# A helical minibinder against a DUF1599 domain-containing protein

The surface covered by this binder is a stretch of helices on a DUF1599 domain-containing protein from Prevotellaceae. It is largely nonpolar, with charged side chains along its borders. The 64-residue binder lay across it, mainly using its first and third helices.

Target sequence: MCSIFSDFKETPIKKESEKSDADRFVDITDKMIDTYKRKNHDYGNAFSEMYDELGINYGYGKIREEVNRIKTLKDNEAQVANEPLEDALLDCANYCILTLMEYQKRKEHGAD

Starting binder: NNDDDDDELKLLVIAILYAIINIVPDDSEKNKEIVKDAKDLIKKAPDMSLDELIDGLSKIIDKL

Here is the predicted structure of the unmutated complex.
């Protein structure tokens, strides 16, 4: 009955109700994907078309807009509902990913 | 009281900082500074409050 599995004192198995950082990261990226799918259905081609016209600076502009929104929501804590701040962060993250996607597509096709 | 909610939002800010590092070309002194500042902020983030981290992000974005 002796097991080689005797090293329990330093690395306890995480309680079933607590999430690891990796699990939290997956949950956040799932929310980002959901937001992307909904907005892409309504607005998907618009980002790529504007990026084609204006380049990476269009992406930077959208990111800056969302960061300004995040700052405003943070500064108005008396009106804080967690949903508006989380929405702004998710939108900002998605614009970063959209910008990265457009940047990478152009590098892969060699169109400099 | 809602420490778990702040932790999730901090991870969002960290994800944004990683994305910024990848969309900023490493080809000018300004862009190198932006990337360096973003990497430094990611390293500090576990010890920062959400408010401090958002302030740091805002300063980086102002340089874009």
């Amino acid at each position: 009955m002796c097991s080689i599995f005797s090293d329990f004192k330093e690395t306890p198995i995480k309680k079933e109700s607590e999430k690891s950082d990796a699990d939290r990261f997956v949950d956040i990226t799932d929310k980002m994907i959901d937001t992307y799918k909904r907005k892409n259905h309504d607005y998907g081609n618009a980002f790529s078309e504007m990026y084609d016209e204006l380049g990476i600076n269009y992406g930077y502009g959208k990111i800056r807009e969302e960061v300004n929104r995040i700052k405003t929501l943070k500064d108005n804590e008396a009106q804080v509902a967690n949903e508006p701040l989380e929405d702004a962060l998710l939108d900002c993250a998605n614009y970063c990913i959209l910008t990265l996607m457009e940047y990478q597509k152009r590098k892969e096709h060699g169109a400099d | 009281n809602n420490d778990d909610d702040d932790d999730e939002l901090k991870l969002l800010v960290i994800a944004i900082l990683y994305a910024i590092i990848n969309i900023v070309p490493d080809d000018s002194e300004k862009n190198k500074e932006i990337v360096k500042d973003a990497k430094d902020l990611i390293k500090k983030a576990p010890d920062m409050s959400l408010d401090e981290l958002i302030d740091g992000l805002s300063k980086i974005i102002d340089k874009l």

All structures were predicted, and every binding outcome was computed from them, not measured. Each design was made from the working design, the best so far, and compared with it.

## The third helix and the tail

The first design combined I54S and L57M. Binder Ile54 had rested against target Ile70 and Lys74, and Leu57 against target Val67. The modelled interaction got much weaker, and the binder could no longer be placed reliably. Serine's small polar side chain may have left Ile70 uncovered, but the paired changes could not be separated.

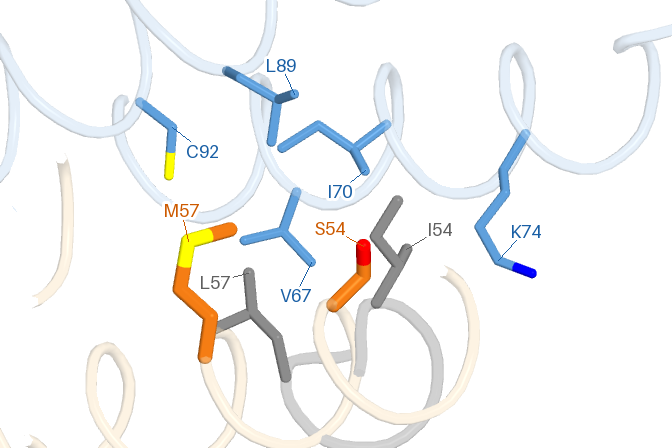
I54S and L57M near target Val67, Ile70 and Lys74, with old side chains in gray, new ones in orange and target residues in blue. Throughout, dashed lines are the polar contacts of just the one model drawn; the description keeps to bonds found in a majority of the models.

I54D changed only the isoleucine that touched target Ile70 and Lys74. It was predicted to weaken binding greatly, again leaving the binding arrangement uncertain. Aspartate could in principle pair with Lys74, but burying a charge against Ile70 was probably too costly. Together, these designs suggested that position 54 needed a nonpolar side chain.

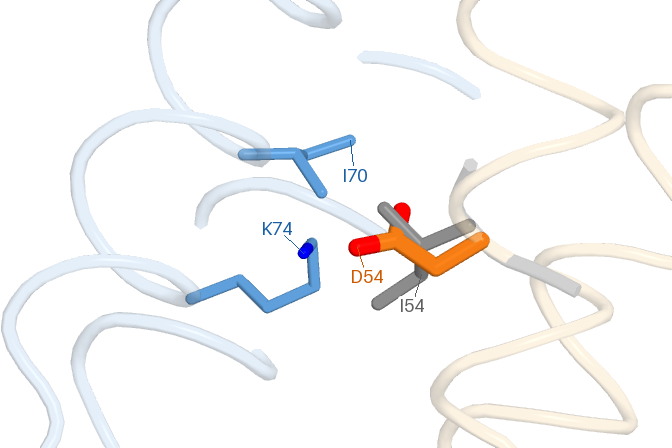
I54D, laid onto the earlier design's pose, beside target Ile70 and Lys74.

At the binder's tail, L64V shortened a leucine that leaned on target Tyr60. Affinity was expected to fall, and no dependable model of the complex emerged. Valine may have covered the aromatic ring less well.

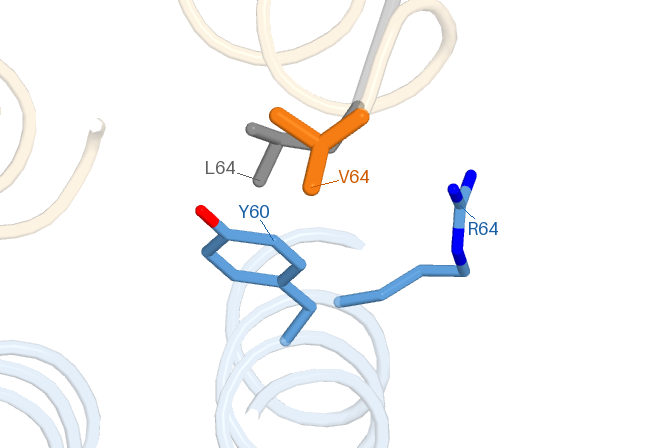
L64V with target Tyr60 and Arg64.

I61V trimmed a carbon from binder Ile61, which lay against target Arg64 and Val67. The modelled interaction became much stronger. Valine kept those neighbours and also touched target Ile63, while binder Asp51 came near the like-charged target Asp75. The smaller side chain plausibly let the helix settle more snugly. This became the working design.

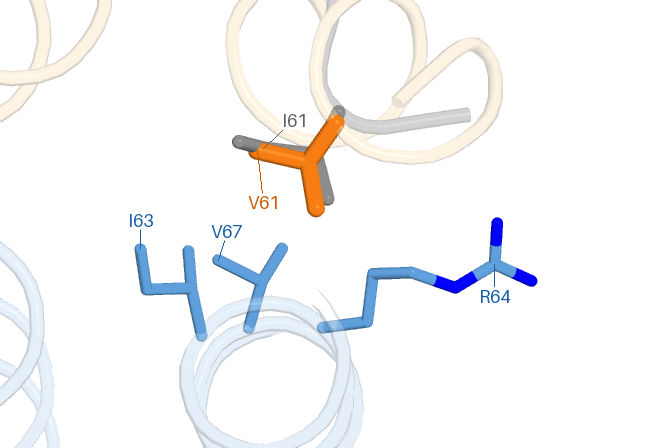
I61V among target Ile63, Arg64 and Val67.

## The nonpolar face and its charged borders

N22I and I23F were made together in the first helix. Binder Asn22 had touched target Leu100, while Ile23 contacted target Tyr60, Thr99 and Leu100 and made a backbone hydrogen bond to Tyr60. A large loss of affinity was predicted, with no trustworthy placement of the binder. Phenylalanine may have been too bulky for the site, although either change could have been responsible.

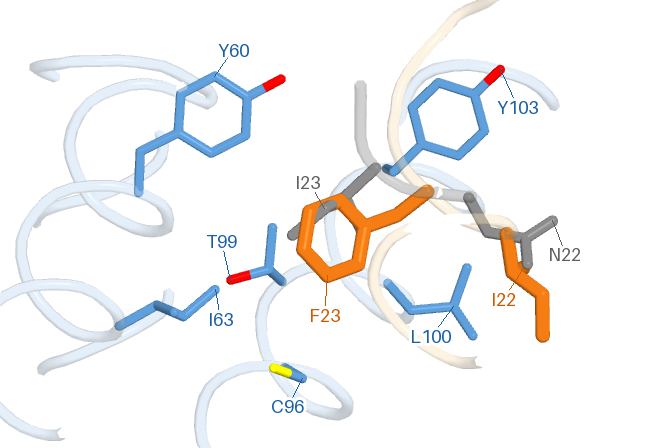
N22I and I23F near target Tyr60, Thr99 and Leu100.

L12K put a charge on the binder where leucine had nestled among target Ile28, Leu89 and Leu90. The change was predicted to weaken binding. Lysine retained those contacts and formed a salt bridge with target Glu86, but also approached the positive target Lys31. Repulsion and the cost of shielding a charge from water probably outweighed the new pairing.

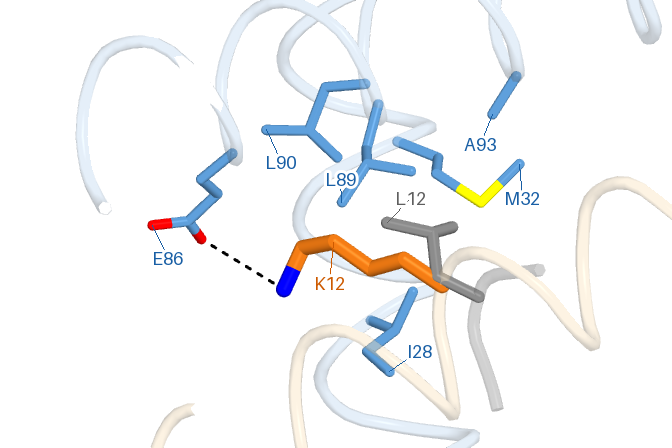
L12K with target Ile28, Glu86, Leu89 and Leu90.

Another design joined D55E with V61I. Binder Asp55 had formed a salt bridge with target Lys74, and Val61 had fitted against target Ile63, Arg64 and Val67. The modelled interaction weakened sharply, and the binder's position became unclear. Restoring isoleucine undid the earlier gain and could explain much of the loss, so the effect of the longer glutamate remained unknown.

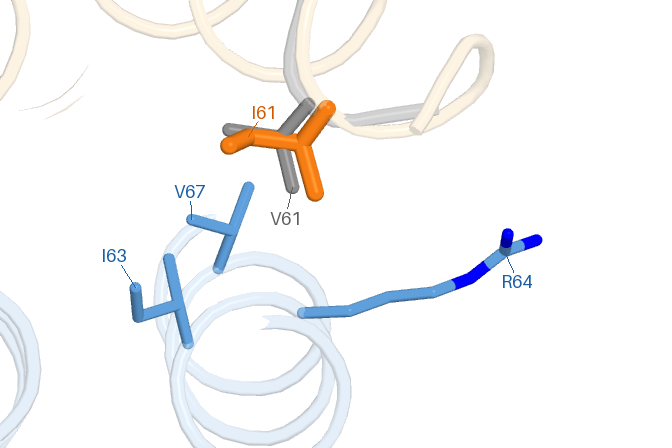
V61I beside target Ile63, Arg64 and Val67.

L12I moved the branch point of the binder leucine lying against target Ile28, Leu89 and Leu90. Expected affinity was essentially unchanged. Isoleucine met the same residues, suggesting that nonpolar character mattered more here than exact shape. The working design kept leucine.

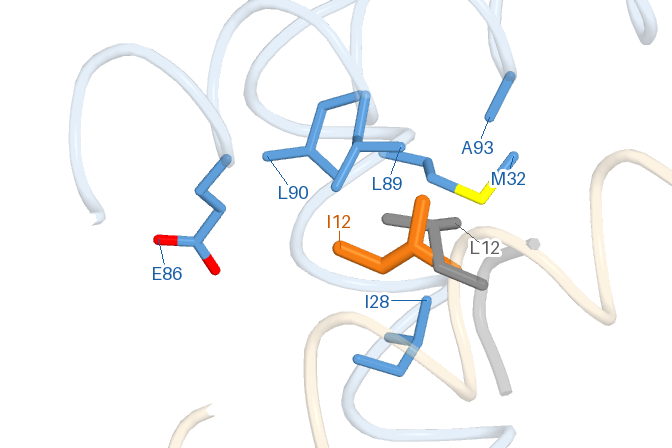
L12I among target Ile28, Leu89 and Leu90.

D55T replaced the binder aspartate paired with target Lys74 by a neutral residue. This was expected to reduce affinity. Threonine made no consistent contact with the target, so the lost salt bridge was the likely cause, though threonine also suits helices rather poorly.

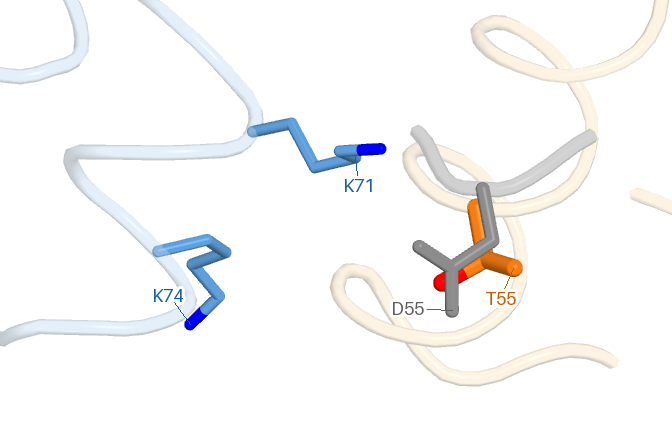
D55T near target Lys71 and Lys74.

A15I enlarged a binder alanine that had only grazed target Phe25. The modelled interaction got stronger. Isoleucine lay against both Phe25 and Met32 of the target, apparently filling nonpolar space that a methyl group could not reach. The change joined Val61 in the working design.

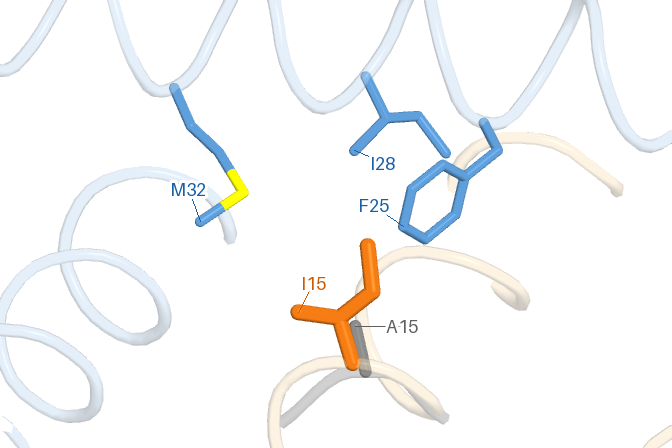
A15I with target Phe25, Ile28 and Met32.

## Around the perimeter of the interface

L64V was tried on this updated background, where binder Leu64 still touched target Tyr60. It was predicted to weaken binding substantially. Valine kept contact with Tyr60 and showed a backbone hydrogen bond to target Arg64, so the contacts did not explain the loss. Both comparisons nevertheless favored leucine.

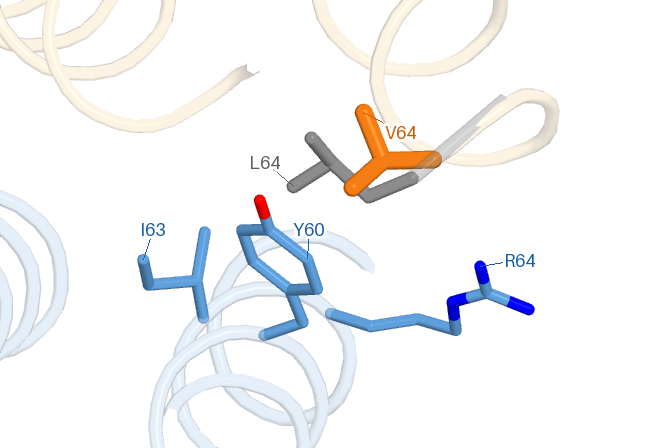
L64V beside target Tyr60, Ile63 and Arg64.

L9M offered a longer, more flexible side chain where binder Leu9 met target Glu86 and Leu89. Predicted binding held about steady. Methionine kept these contacts and added target Leu85, but the extra reach seemingly brought little, and leucine stayed.

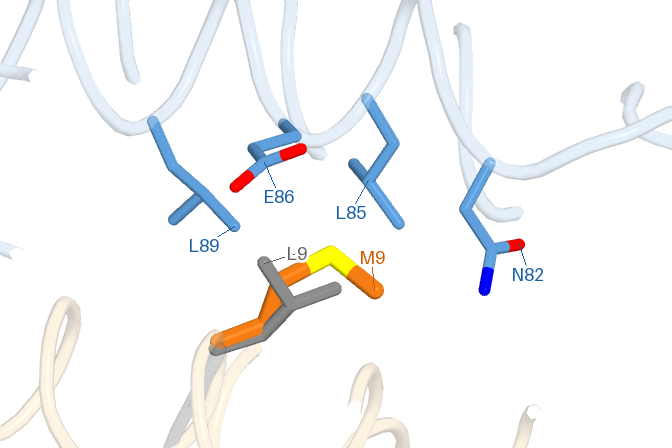
L9M with target Leu85, Glu86 and Leu89.

L57F introduced an aromatic ring in place of the binder leucine touching target Val67. The modelled interaction was about as strong as before. Phenylalanine still met Val67, but contacts shifted elsewhere. Binder Val13 and Ile16 reached target Leu89, and binder Asp62 formed a salt bridge with target Lys71. Meanwhile, binder Leu9, Asp51 and Ile54 lost their close fit against target Leu89, Lys74 and Ile70, respectively. Gains and losses may have cancelled, and the change was not kept.

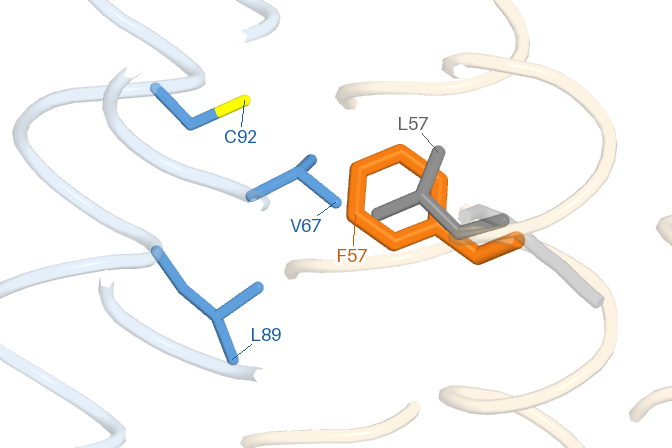
L57F near target Val67, Leu89 and Cys92.

## Along the first helix and across to the third

D7K and I16M came as a pair. Binder Asp7 had formed a salt bridge with target Arg24, and Ile16 had sat against target Cys92 and Ala93. Together they were expected to enhance affinity. Met16 kept the old contacts and extended to target Leu89 and Cys96, whereas Lys7 lay against Arg24 despite their like charges. Elsewhere, binder Glu8 was no longer close to the negative target Glu86, and binder Ile54 lost touch with target Leu85. Broader nonpolar coverage by methionine was a plausible explanation, but neither change was tested alone. Both were carried forward.

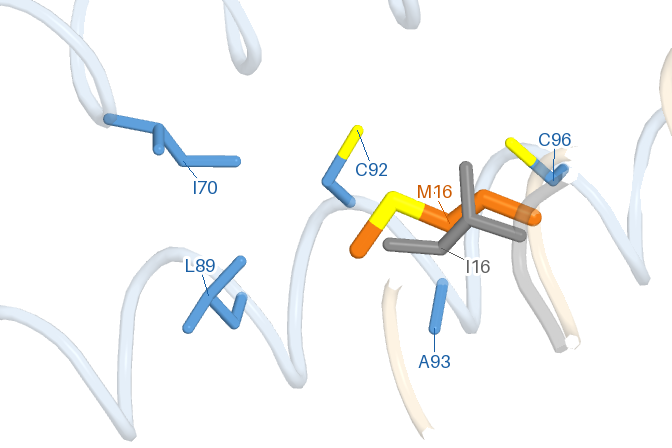
I16M with target Leu89, Cys92, Ala93 and Cys96.

L11M altered a binder leucine resting on target Arg24. No appreciable difference in binding was predicted. Methionine touched target Asp21 and Phe25 as well as Arg24, while binder Glu8 again approached target Glu86. The added contacts may have been too exposed to help, or offset by that repulsion. Leucine was retained.

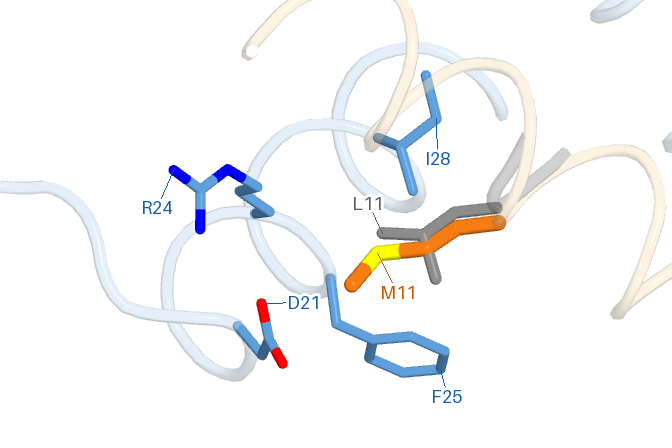
L11M beside target Asp21, Arg24 and Phe25.

V61Y placed a large aromatic residue where binder Val61 met target Ile63, Arg64 and Val67. Expected affinity dropped steeply, and the predictions gave no convincing arrangement of the complex. Since even isoleucine had fared much worse than valine, tyrosine probably overcrowded a tight site.

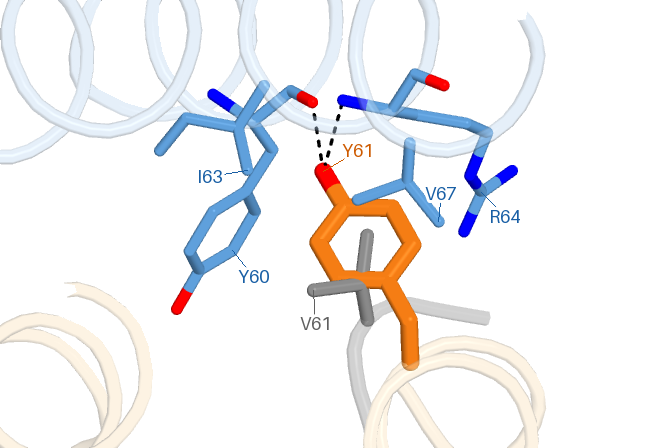
V61Y among target Tyr60, Ile63, Arg64 and Val67.

## The interface as a whole

The best design carried D7K, A15I, I16M and I61V. Its interface was predicted with confidence, and its modelled interaction was much stronger than that of the starting binder.

Final binder: NNDDDDKELKLLVIIMLYAIINIVPDDSEKNKEIVKDAKDLIKKAPDMSLDELIDGLSKIVDKL

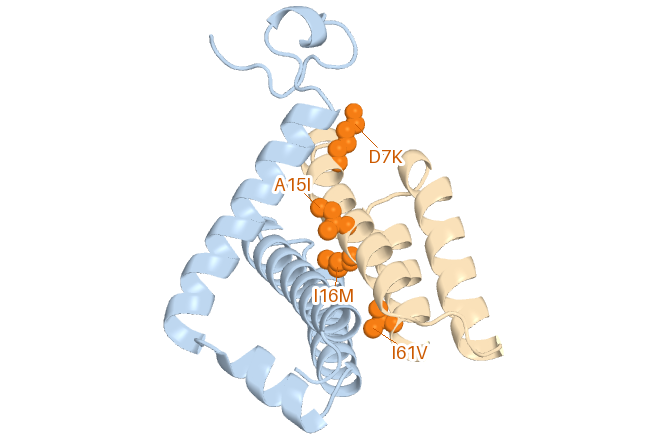
The whole final complex, with the target in pale blue, the binder in pale orange and side chains that differ from the start as orange spheres.

Along the binder's first helix, the predictions favored continuous nonpolar coverage: leucine or isoleucine at 12 against target Ile28, Leu89 and Leu90, and isoleucine at 15 against target Phe25 and Met32. Met16, reaching toward target Cys96, was supported only in combination with Lys7. Binder Ile23 remained against target Tyr60, Thr99 and Leu100, though it was never varied alone.

On the third helix and tail, the predictions favored isoleucine at 54 against target Ile70, a compact valine at 61 against target Ile63, Arg64 and Val67, and leucine at 64 against target Tyr60. At the border, they preferred Asp55, paired with target Lys74, to neutral threonine. Binder positions 9, 11 and 57 accepted other nonpolar residues without a clear gain.

The changes to avoid, according to these models, were lysine at 12 or aspartate at 54, where a charge met nonpolar surface, along with residues larger than valine at 61 and shortening to valine at 64.